Engineer: This site mixes charged side chains and exposed loop backbone with a few hydrophobic groups, so a binder has to make up for the water it displaces from polar atoms. How does an antibody Fv manage that on the CDGSH iron-sulfur domain-containing protein from Adhaeribacter?

The target sequence is: MAKTKLTVNNNGSLRIEGEFEIVDAQGNVYGLGGRELVSICRCGLSKNKPFCDGSHKGHFEHNAVAFDLPERKA

The starting Fv is: VH: QVQLQESGPELVKPGASVKISCKASGYTFTFYSMSWVKQSNGKSLEWIGIIAAGNGITNYNQKFKGKATLTVDQASSTAYMQLNSLTSEDSAVYYCVREDFLDPYQPYWGQGTTLTVSS VL: DIVLTQSPSSIYASLGERVTLTCKASQDVNKNVNWFQQKPGKSPKTLIYRASSLADGVPSRFSGGGSGQDYSLTISSLEFEDIGIYYCLQDYSVPDTFGGGTRLEIK

In silico complex, binder last:
């Protein structure tokens, strides 16, 4: 089974591709319209949260460079 | 079947304003953004700006601030671009472009509106 | 603004020939490059998005590649219907910017 991949786009969305479901807090599944790849809002401006609608363009800046979280204590 | 139908050709005098429309069908208008592009002399392309159809948030190329104003009418699924204080340098073909940020990200281009500014 | 430099400005090629167009960005655009075709008198048609993804309805003889500042569009076997002008576009940083185009002609 291929890993689900989440890509953090500079100045933009969080892209999800692979096998996944998106659920609300009650466990209800969002309909994806047949998509196997979706983009999630990171800017907070989308009217269709959690999905991206382009509101971020010119209004959200982030240079996303991967880093390690602190190690958990064993 | 995404369709973008732009308003017809415009012939206007310098100093006037014009409002170009882009009527969308075949998709849910409020989930997407519309950008606008100017093509001069059949080749030179410039991005004018973008409007999110769901909330009206805009961003403009600095070059076009004060020249262009982008709006939407959600009820009619129509995007508009108003161009003010027209000069001969505004003569061009103007395209609306449906941006798709939901992925797959595939812009869809309208047929273009020819604007001629002539004395 | 990010400058996109397309080369060559014109290509004259034979039917069935492999054709490669290039687009160089003035800075890293992280594969945020689209390619589109404009036939004479027609509106643009998207061919490739995100540097390498083929748009719906586009023949498989078209492919895209590259990373960083250097991107390419390849037509594996030129057909007569491929005549037109090809543009690259970056949508990484506002304002979006376009290359100057590469004109493709037969012979």
């Amino acid at each position: 089974m291929a890993k689900t991949k989440l890509t953090v786009n500079n100045n933009g969305s969080l892209r999800i591709e692979g096998e996944f479901e998106i659920v609300d807090a009650q466990g209800n599944v969002y309909g994806l319209g047949g998509r196997e790849l979706v983009s999630i809002c990171r800017c907070g401006l989308s009217k269709n949260k959690p999905f991206c609608d382009g509101s971020h363009k010119g209004h959200f800046e982030h240079n996303a460079v991967a880093f390690d979280l602190p190690e958990r204590k064993a | 079947q995404v369709q973008l139908q732009e308003s017809g050709p415009e012939l206007v005098k310098p100093g006037a304003s014009v409002k170009i429309s882009c009527k969308a069908s075949g998709y849910t208008f409020t989930f997407y953004s519309m950008s606008w592009v100017k093509q001069s002399n059949g080749k030179s392309l410039e991005w004018i700006g973008i409007i999110a159809a769901g909330n009206g948030i805009t961003n403009y190329n600095q070059k076009f601030k004060g020249k262009a104003t982008l709006t939407v009418d959600q009820a009619s699924s129509t995007a508009y671009m108003q161009l003010n204080s027209l000069t001969s340098e505004d003569s061009a073909v103007y395209y609306c472009v449906r941006e798709d940020f939901l992925d797959p990200y595939q812009p869809y281009w309208g047929q273009g509106t020819t604007l001629t500014v002539s004395s | 603004d990010i400058v996109l430099t397309q080369s060559p400005s014109s290509i004259y090629a034979s039917l069935g020939e492999r054709v490669t167009l290039t687009c160089k960005a003035s800075q890293d655009v992280n594969k945020n490059v689209n390619w589109f075709q404009q036939k004479p008198g027609k509106s643009p048609k998207t061919l490739i998005y995100r540097a390498s993804s083929l748009a719906d309805g586009v023949p498989s003889r078209f492919s895209g590649g590259g990373s960083g500042q250097d991107y390419s569009l390849t037509i594996s076997s030129l057909e007569f219907e491929d005549i037109g002008i090809y543009y690259c576009l970056q949508d990484y940083s506002v304002p979006d910017t376009f290359g100057g185009g590469t004109r493709l002609e037969i012979k």

Analyst: All structures and binding effects here are computed predictions, not measurements. HC and LC mark the antibody's heavy and light chains, each numbered sequentially. At the start, CDR-H1 meets target Arg35, Asn48 and Asp53, while CDR-H2 covers target Leu45, Ser55, Lys57 and His59. CDR-H3 spans the strand around target Ser39 and the neighbouring loop, and CDR-L3 reaches target Asn10 and Lys57.

Engineer: What happens with HC N55R in CDR-H2 and HC L102W in CDR-H3?

Analyst: The variant is inferior by the score, so the starting design remains the current lead. HC Asn55 hydrogen-bonds to target Ser55 and the Leu45 backbone, and HC Leu102 rests against target Arg35 and Phe51. With both enlarged, the antibody cannot be placed reliably. Crowding is plausible, but neither edit can be singled out.

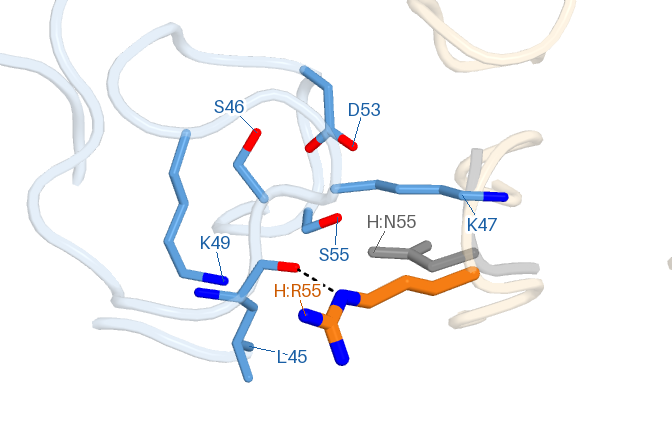
HC N55R, with the old side chain gray, the new one orange, and target residues including Leu45 and Ser55 blue. The close-ups each come from a single predicted structure, whose polar contacts are dashed; only those that persist from model to model count as bonds in the text.

Engineer: And HC N59T, in CDR-H2?

Analyst: The modelled interface improves, and this becomes the current lead. Asparagine only lies against target Lys57. Threonine keeps that contact, touches target Gly58, and hydrogen-bonds to target His59 and the Lys57 backbone. Its hydroxyl, held close to the main chain, seems well placed for this loop.

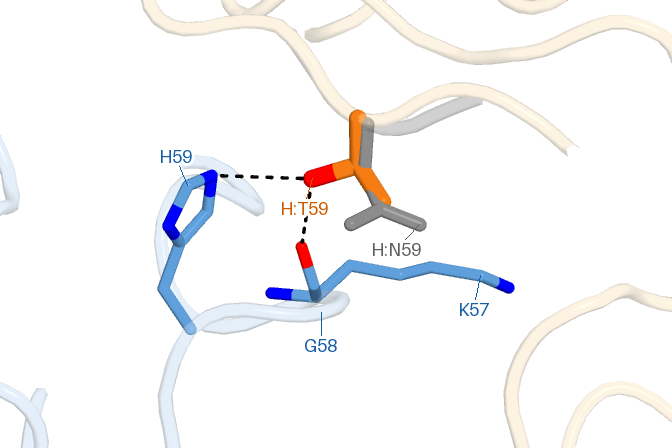
HC N59T beside target Lys57, Gly58 and His59.

Engineer: How about HC P104Q in CDR-H3 with LC K31G in CDR-L1?

Analyst: The modelled interaction gets stronger, and both edits carry forward. Proline has no steady target contact, whereas glutamine's amide hydrogen-bonds to target Ser13, Arg15 and Ser39. Nearby, HC Asp103 gains a salt bridge to target Arg35 and HC Phe101 reaches target Lys57, though LC Arg50 stops packing against target Arg15. LC position 31 makes no lasting contact either way, so glutamine is the likelier contributor, but its effect is not isolated.

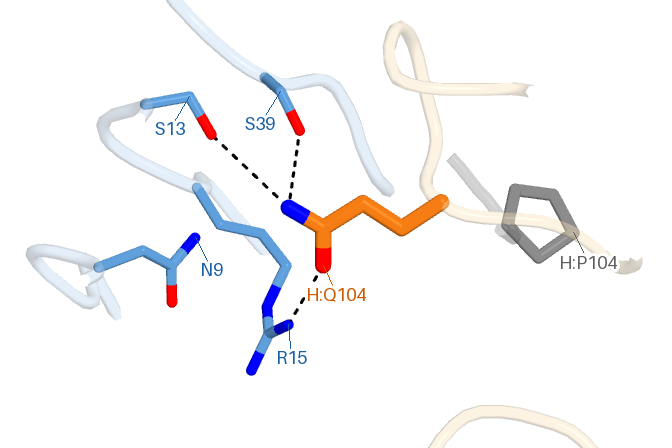
HC P104Q with target Asn9, Ser13, Arg15 and Ser39.

Engineer: What does HC F31Y do in CDR-H1?

Analyst: It is about level by the score and is not kept. Either ring lies against target Asn48, and the added hydroxyl finds no partner on the target. HC Tyr32 loses its hydrogen bond to target Arg35 without an evident net cost.

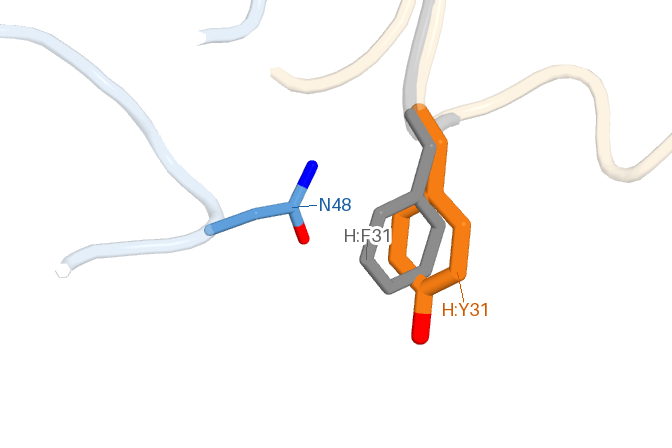
HC F31Y next to target Asn48.

Engineer: What about HC D103L, in CDR-H3?

Analyst: The modelled interface deteriorates, so the current lead stands. Aspartate contacts target Leu37 and forms a salt bridge with target Arg35. Leucine still touches that arginine, without the charge pairing, and trades target Leu37 for Val38. The bond from HC Tyr32 to target Arg35 also disappears. A bulkier, wholly nonpolar side chain may fit this partly polar spot poorly.

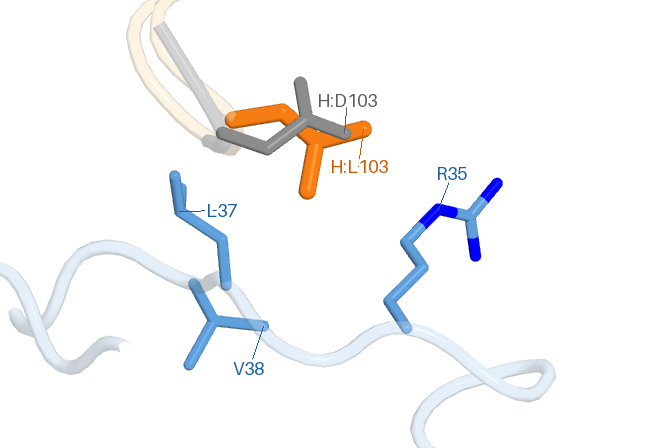
HC D103L with target Arg35, Leu37 and Val38.

Engineer: Suppose HC S33Y in CDR-H1 comes with HC T59Q in CDR-H2?

Analyst: That variant is far inferior by the score and is dropped. It removes the HC Ser33 hydroxyl that bonds to the target Asp53 backbone, and the HC Thr59 hydroxyl that engages target Lys57 and His59. No dependable binding arrangement emerges. Longer side chains may lack room so near the loop, though either edit could be responsible.

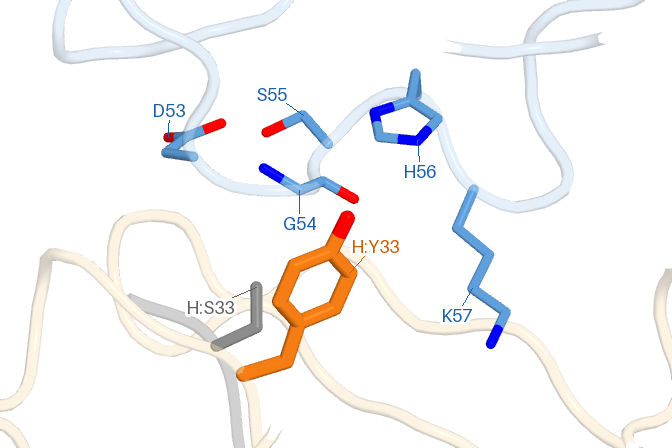
HC S33Y beside the target loop from Asp53 to Lys57.

Engineer: How does HC N55S fare in CDR-H2?

Analyst: It is superior by the score and becomes the current lead. Serine keeps the hydrogen bond to target Ser55 but gives up the one to the target Leu45 backbone, so the contacts do not explain the gain. A small polar residue may sit more easily here, which would also fit the earlier arginine variant.

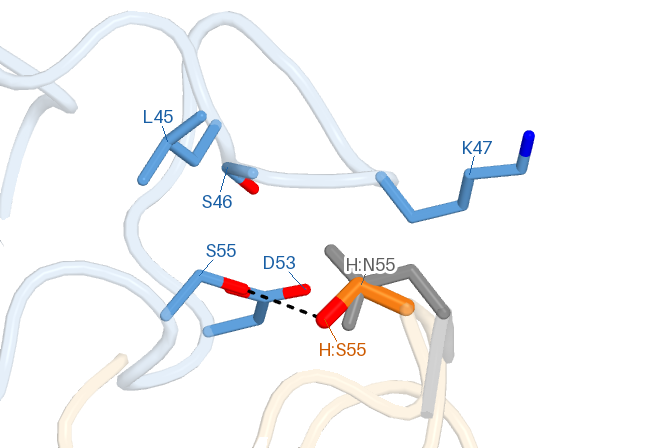
HC N55S with target Leu45, Lys47, Asp53 and Ser55.

Engineer: And HC F101R in CDR-H3 together with LC V94H in CDR-L3?

Analyst: The modelled interaction gets much weaker, and neither edit is kept. HC Phe101 lies across target Asp53, Gly54, His56 and Lys57. Arginine retains the glycine and histidine contacts and the backbone bond to target Ser39, but brings positive charge near target Lys57. LC Val94 also touches that lysine, while its replacement makes no steady contact. Repulsion and lost packing could both contribute.

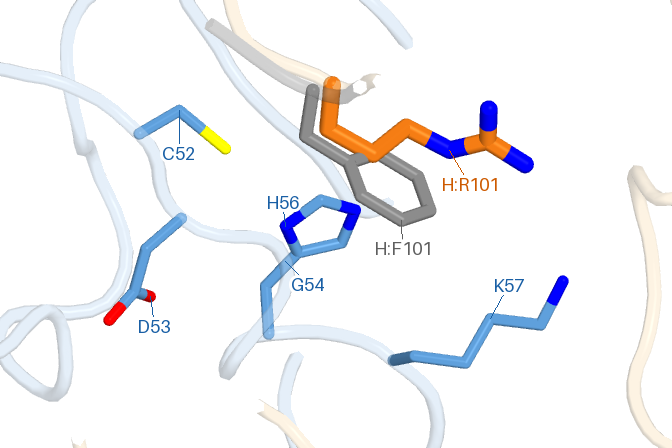
HC F101R with target Asp53, Gly54, His56 and Lys57.

Engineer: What comes of HC D103T and HC P107H, both in CDR-H3?

Analyst: The modelled interface improves, and the pair joins the current lead. Threonine exchanges the salt bridge for packing against target Arg35 and Leu37, and HC Leu102 picks up contact with that arginine. Compact and partly polar, threonine may fit where leucine does not, while being easier to strip of water than aspartate. HC position 107 has no steady contact before or after, but replacing proline could alter the loop, so credit remains uncertain.

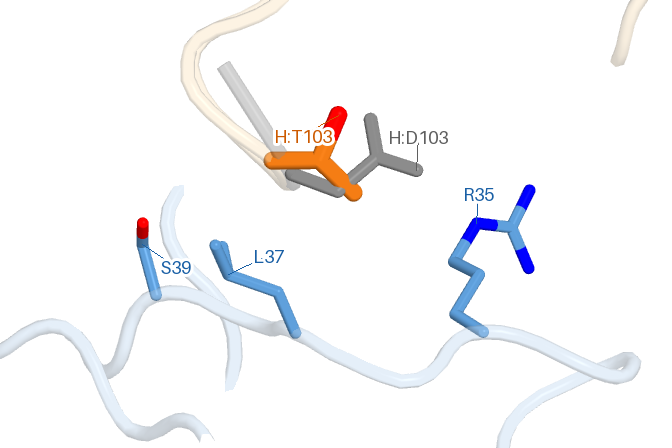
HC D103T beside target Arg35, Leu37 and Ser39.

Engineer: What about HC F101H in CDR-H3 with LC Y92E in CDR-L3?

Analyst: The modelled interaction is essentially unchanged, and the current lead stays. Histidine keeps target Gly54 and His56 but loses target Asp53, Lys57 and the backbone bond to Ser39. Glutamate, like tyrosine, hydrogen-bonds to target Asn10. HC Glu99 gains a salt bridge to target Lys57 and HC Gln104 a bond to target Asn9, while the LC Asp91 backbone releases that lysine. Gains and losses may cancel.

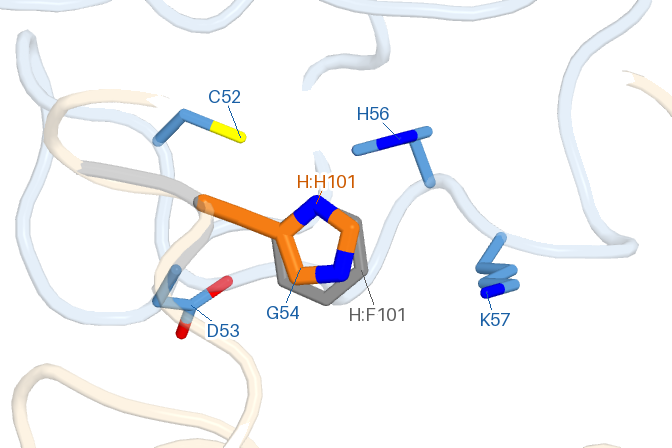
HC F101H near target Cys52, Gly54, His56 and Lys57.

Engineer: How do HC Y32G in CDR-H1 and HC G54D in CDR-H2 do?

Analyst: The modelled interface deteriorates sharply, so both are discarded. Removing tyrosine removes its bond to target Arg35, leaving a glycine that grazes target Asp53. At HC position 54, glycine only skims the surface. Aspartate contacts target Lys47 and bonds to target Asn48, but also sits against the negative target Asp53. The LC Asp91 bond is lost too. Repulsion, the missing ring or both probably outweigh the new contacts.

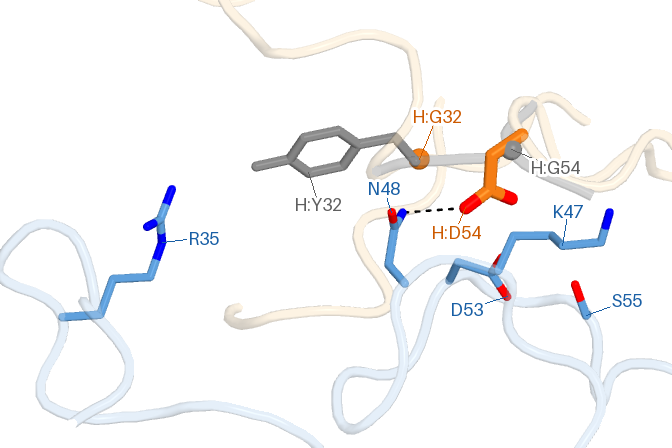
HC G54D and HC Y32G with target Arg35, Lys47, Asn48 and Asp53.

Engineer: And LC Y92E alone?

Analyst: It roughly ties by the score and is not adopted. The hydrogen bond to target Asn10 survives, while the ring's packing there and the LC Asp91 backbone bond to target Lys57 go. Neither lost contact appears decisive.

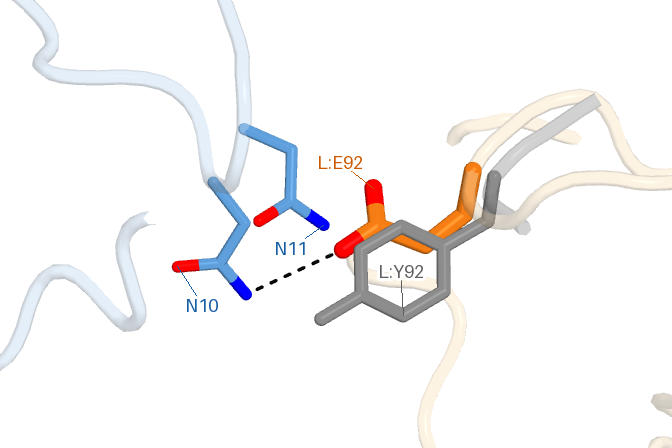
LC Y92E beside target Asn10 and Asn11.

Engineer: What if HC S33A in CDR-H1 accompanies HC F101H?

Analyst: The modelled interface holds about steady, and the current lead is retained. Alanine cannot make serine's bond to the target Asp53 backbone. Histidine again covers only target Gly54 and His56, and HC Glu99 again pairs with target Lys57 as LC Asp91 lets go. Both histidine variants show this exchange, suggesting that it compensates for the smaller ring.

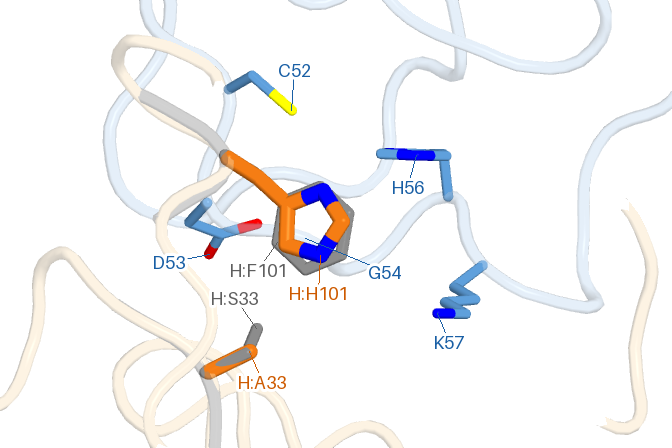
HC F101H and HC S33A with target Asp53, Gly54, His56 and Lys57.

Engineer: What does LC D96H do in CDR-L3?

Analyst: The modelled interaction gets weaker, so aspartate stays. Its salt bridge with target Lys57 gives way to a hydrogen bond and packing from histidine, and HC Ile50 loses contact with the same lysine. A mostly neutral ring seems a poor substitute for a negative charge here.

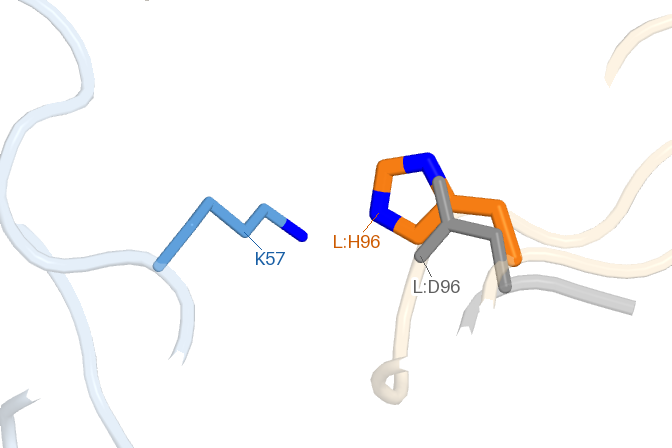
LC D96H next to target Lys57.

Engineer: And HC S33A by itself?

Analyst: It is comparable by the score and is not carried forward. Alanine merely brushes target Asp53, where serine bonds to the backbone. That bond may do little more than repay the cost of taking the hydroxyl out of water.

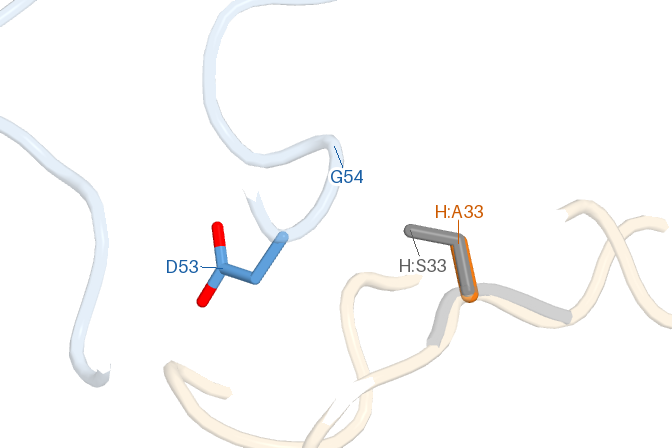
HC S33A beside target Asp53 and Gly54.

Engineer: How about HC T30R with HC F31L, both in CDR-H1?

Analyst: The modelled interaction stays much the same, and neither is adopted. The backbone bond from HC Thr30 to target Asn48 is lost, and arginine hardly reaches target Asp53. Leucine takes over phenylalanine's contact with target Asn48, and HC Leu102 gains one with target Val38. An aromatic ring seems optional at HC position 31.

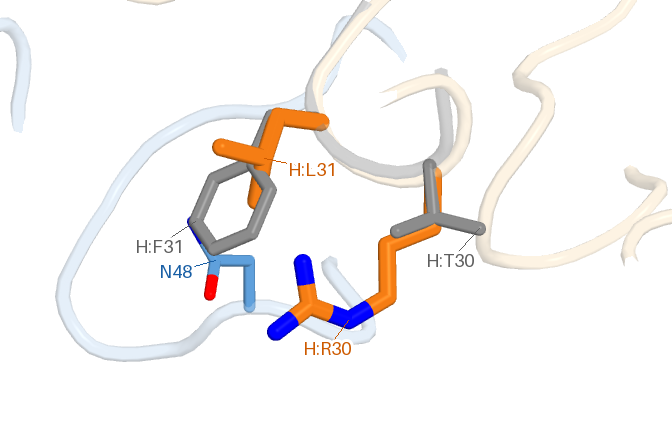
HC F31L and HC T30R with target Asn48.

Engineer: Which design is best overall?

Analyst: The one carrying HC N55S, N59T, D103T, P104Q and P107H, plus LC K31G. It is far superior to the start by the score, and its interface is predicted with confidence.

Its sequence is: VH: QVQLQESGPELVKPGASVKISCKASGYTFTFYSMSWVKQSNGKSLEWIGIIAAGSGITTYNQKFKGKATLTVDQASSTAYMQLNSLTSEDSAVYYCVREDFLTQYQHYWGQGTTLTVSS VL: DIVLTQSPSSIYASLGERVTLTCKASQDVNGNVNWFQQKPGKSPKTLIYRASSLADGVPSRFSGGGSGQDYSLTISSLEFEDIGIYYCLQDYSVPDTFGGGTRLEIK

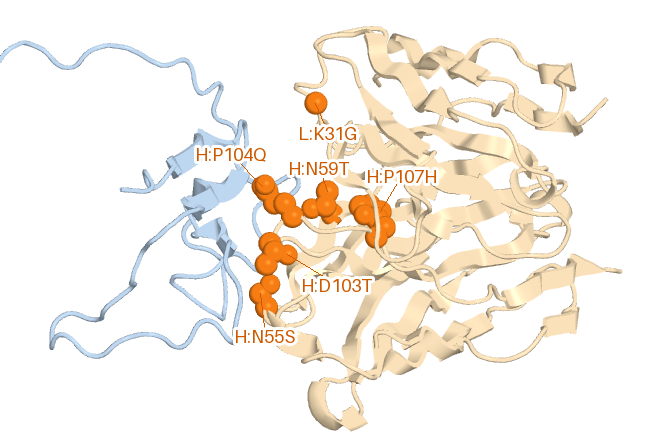
The final complex, with the target pale blue, the binder pale orange, and side chains that differ from the start as orange spheres.

Engineer: So what does this target want from a binder?

Analyst: The predictions favor small hydroxyl side chains along its loop: HC Ser55 facing target Ser55, and HC Thr59 facing target His59 and the Lys57 backbone. They favor a negative partner for that lysine at LC Asp96, and a ring at HC position 101, where histidine appears tolerated in place of phenylalanine. Along the strands, on the evidence of paired edits, they favor compact HC Thr103 by target Leu37 and the HC Gln104 amide reaching target Ser13 and Arg15.

HC positions 30 and 31 and LC position 92 look permissive, and HC position 33 accepts alanine. The predictions disfavor leucine at HC position 103 and histidine at LC position 96. Less certainly, because those edits come in pairs, they argue against stripping the contacts of HC Tyr32 or LC Val94, placing like charges beside target Asp53 or Lys57, and adding bulk at HC positions 33, 55, 59 and 102.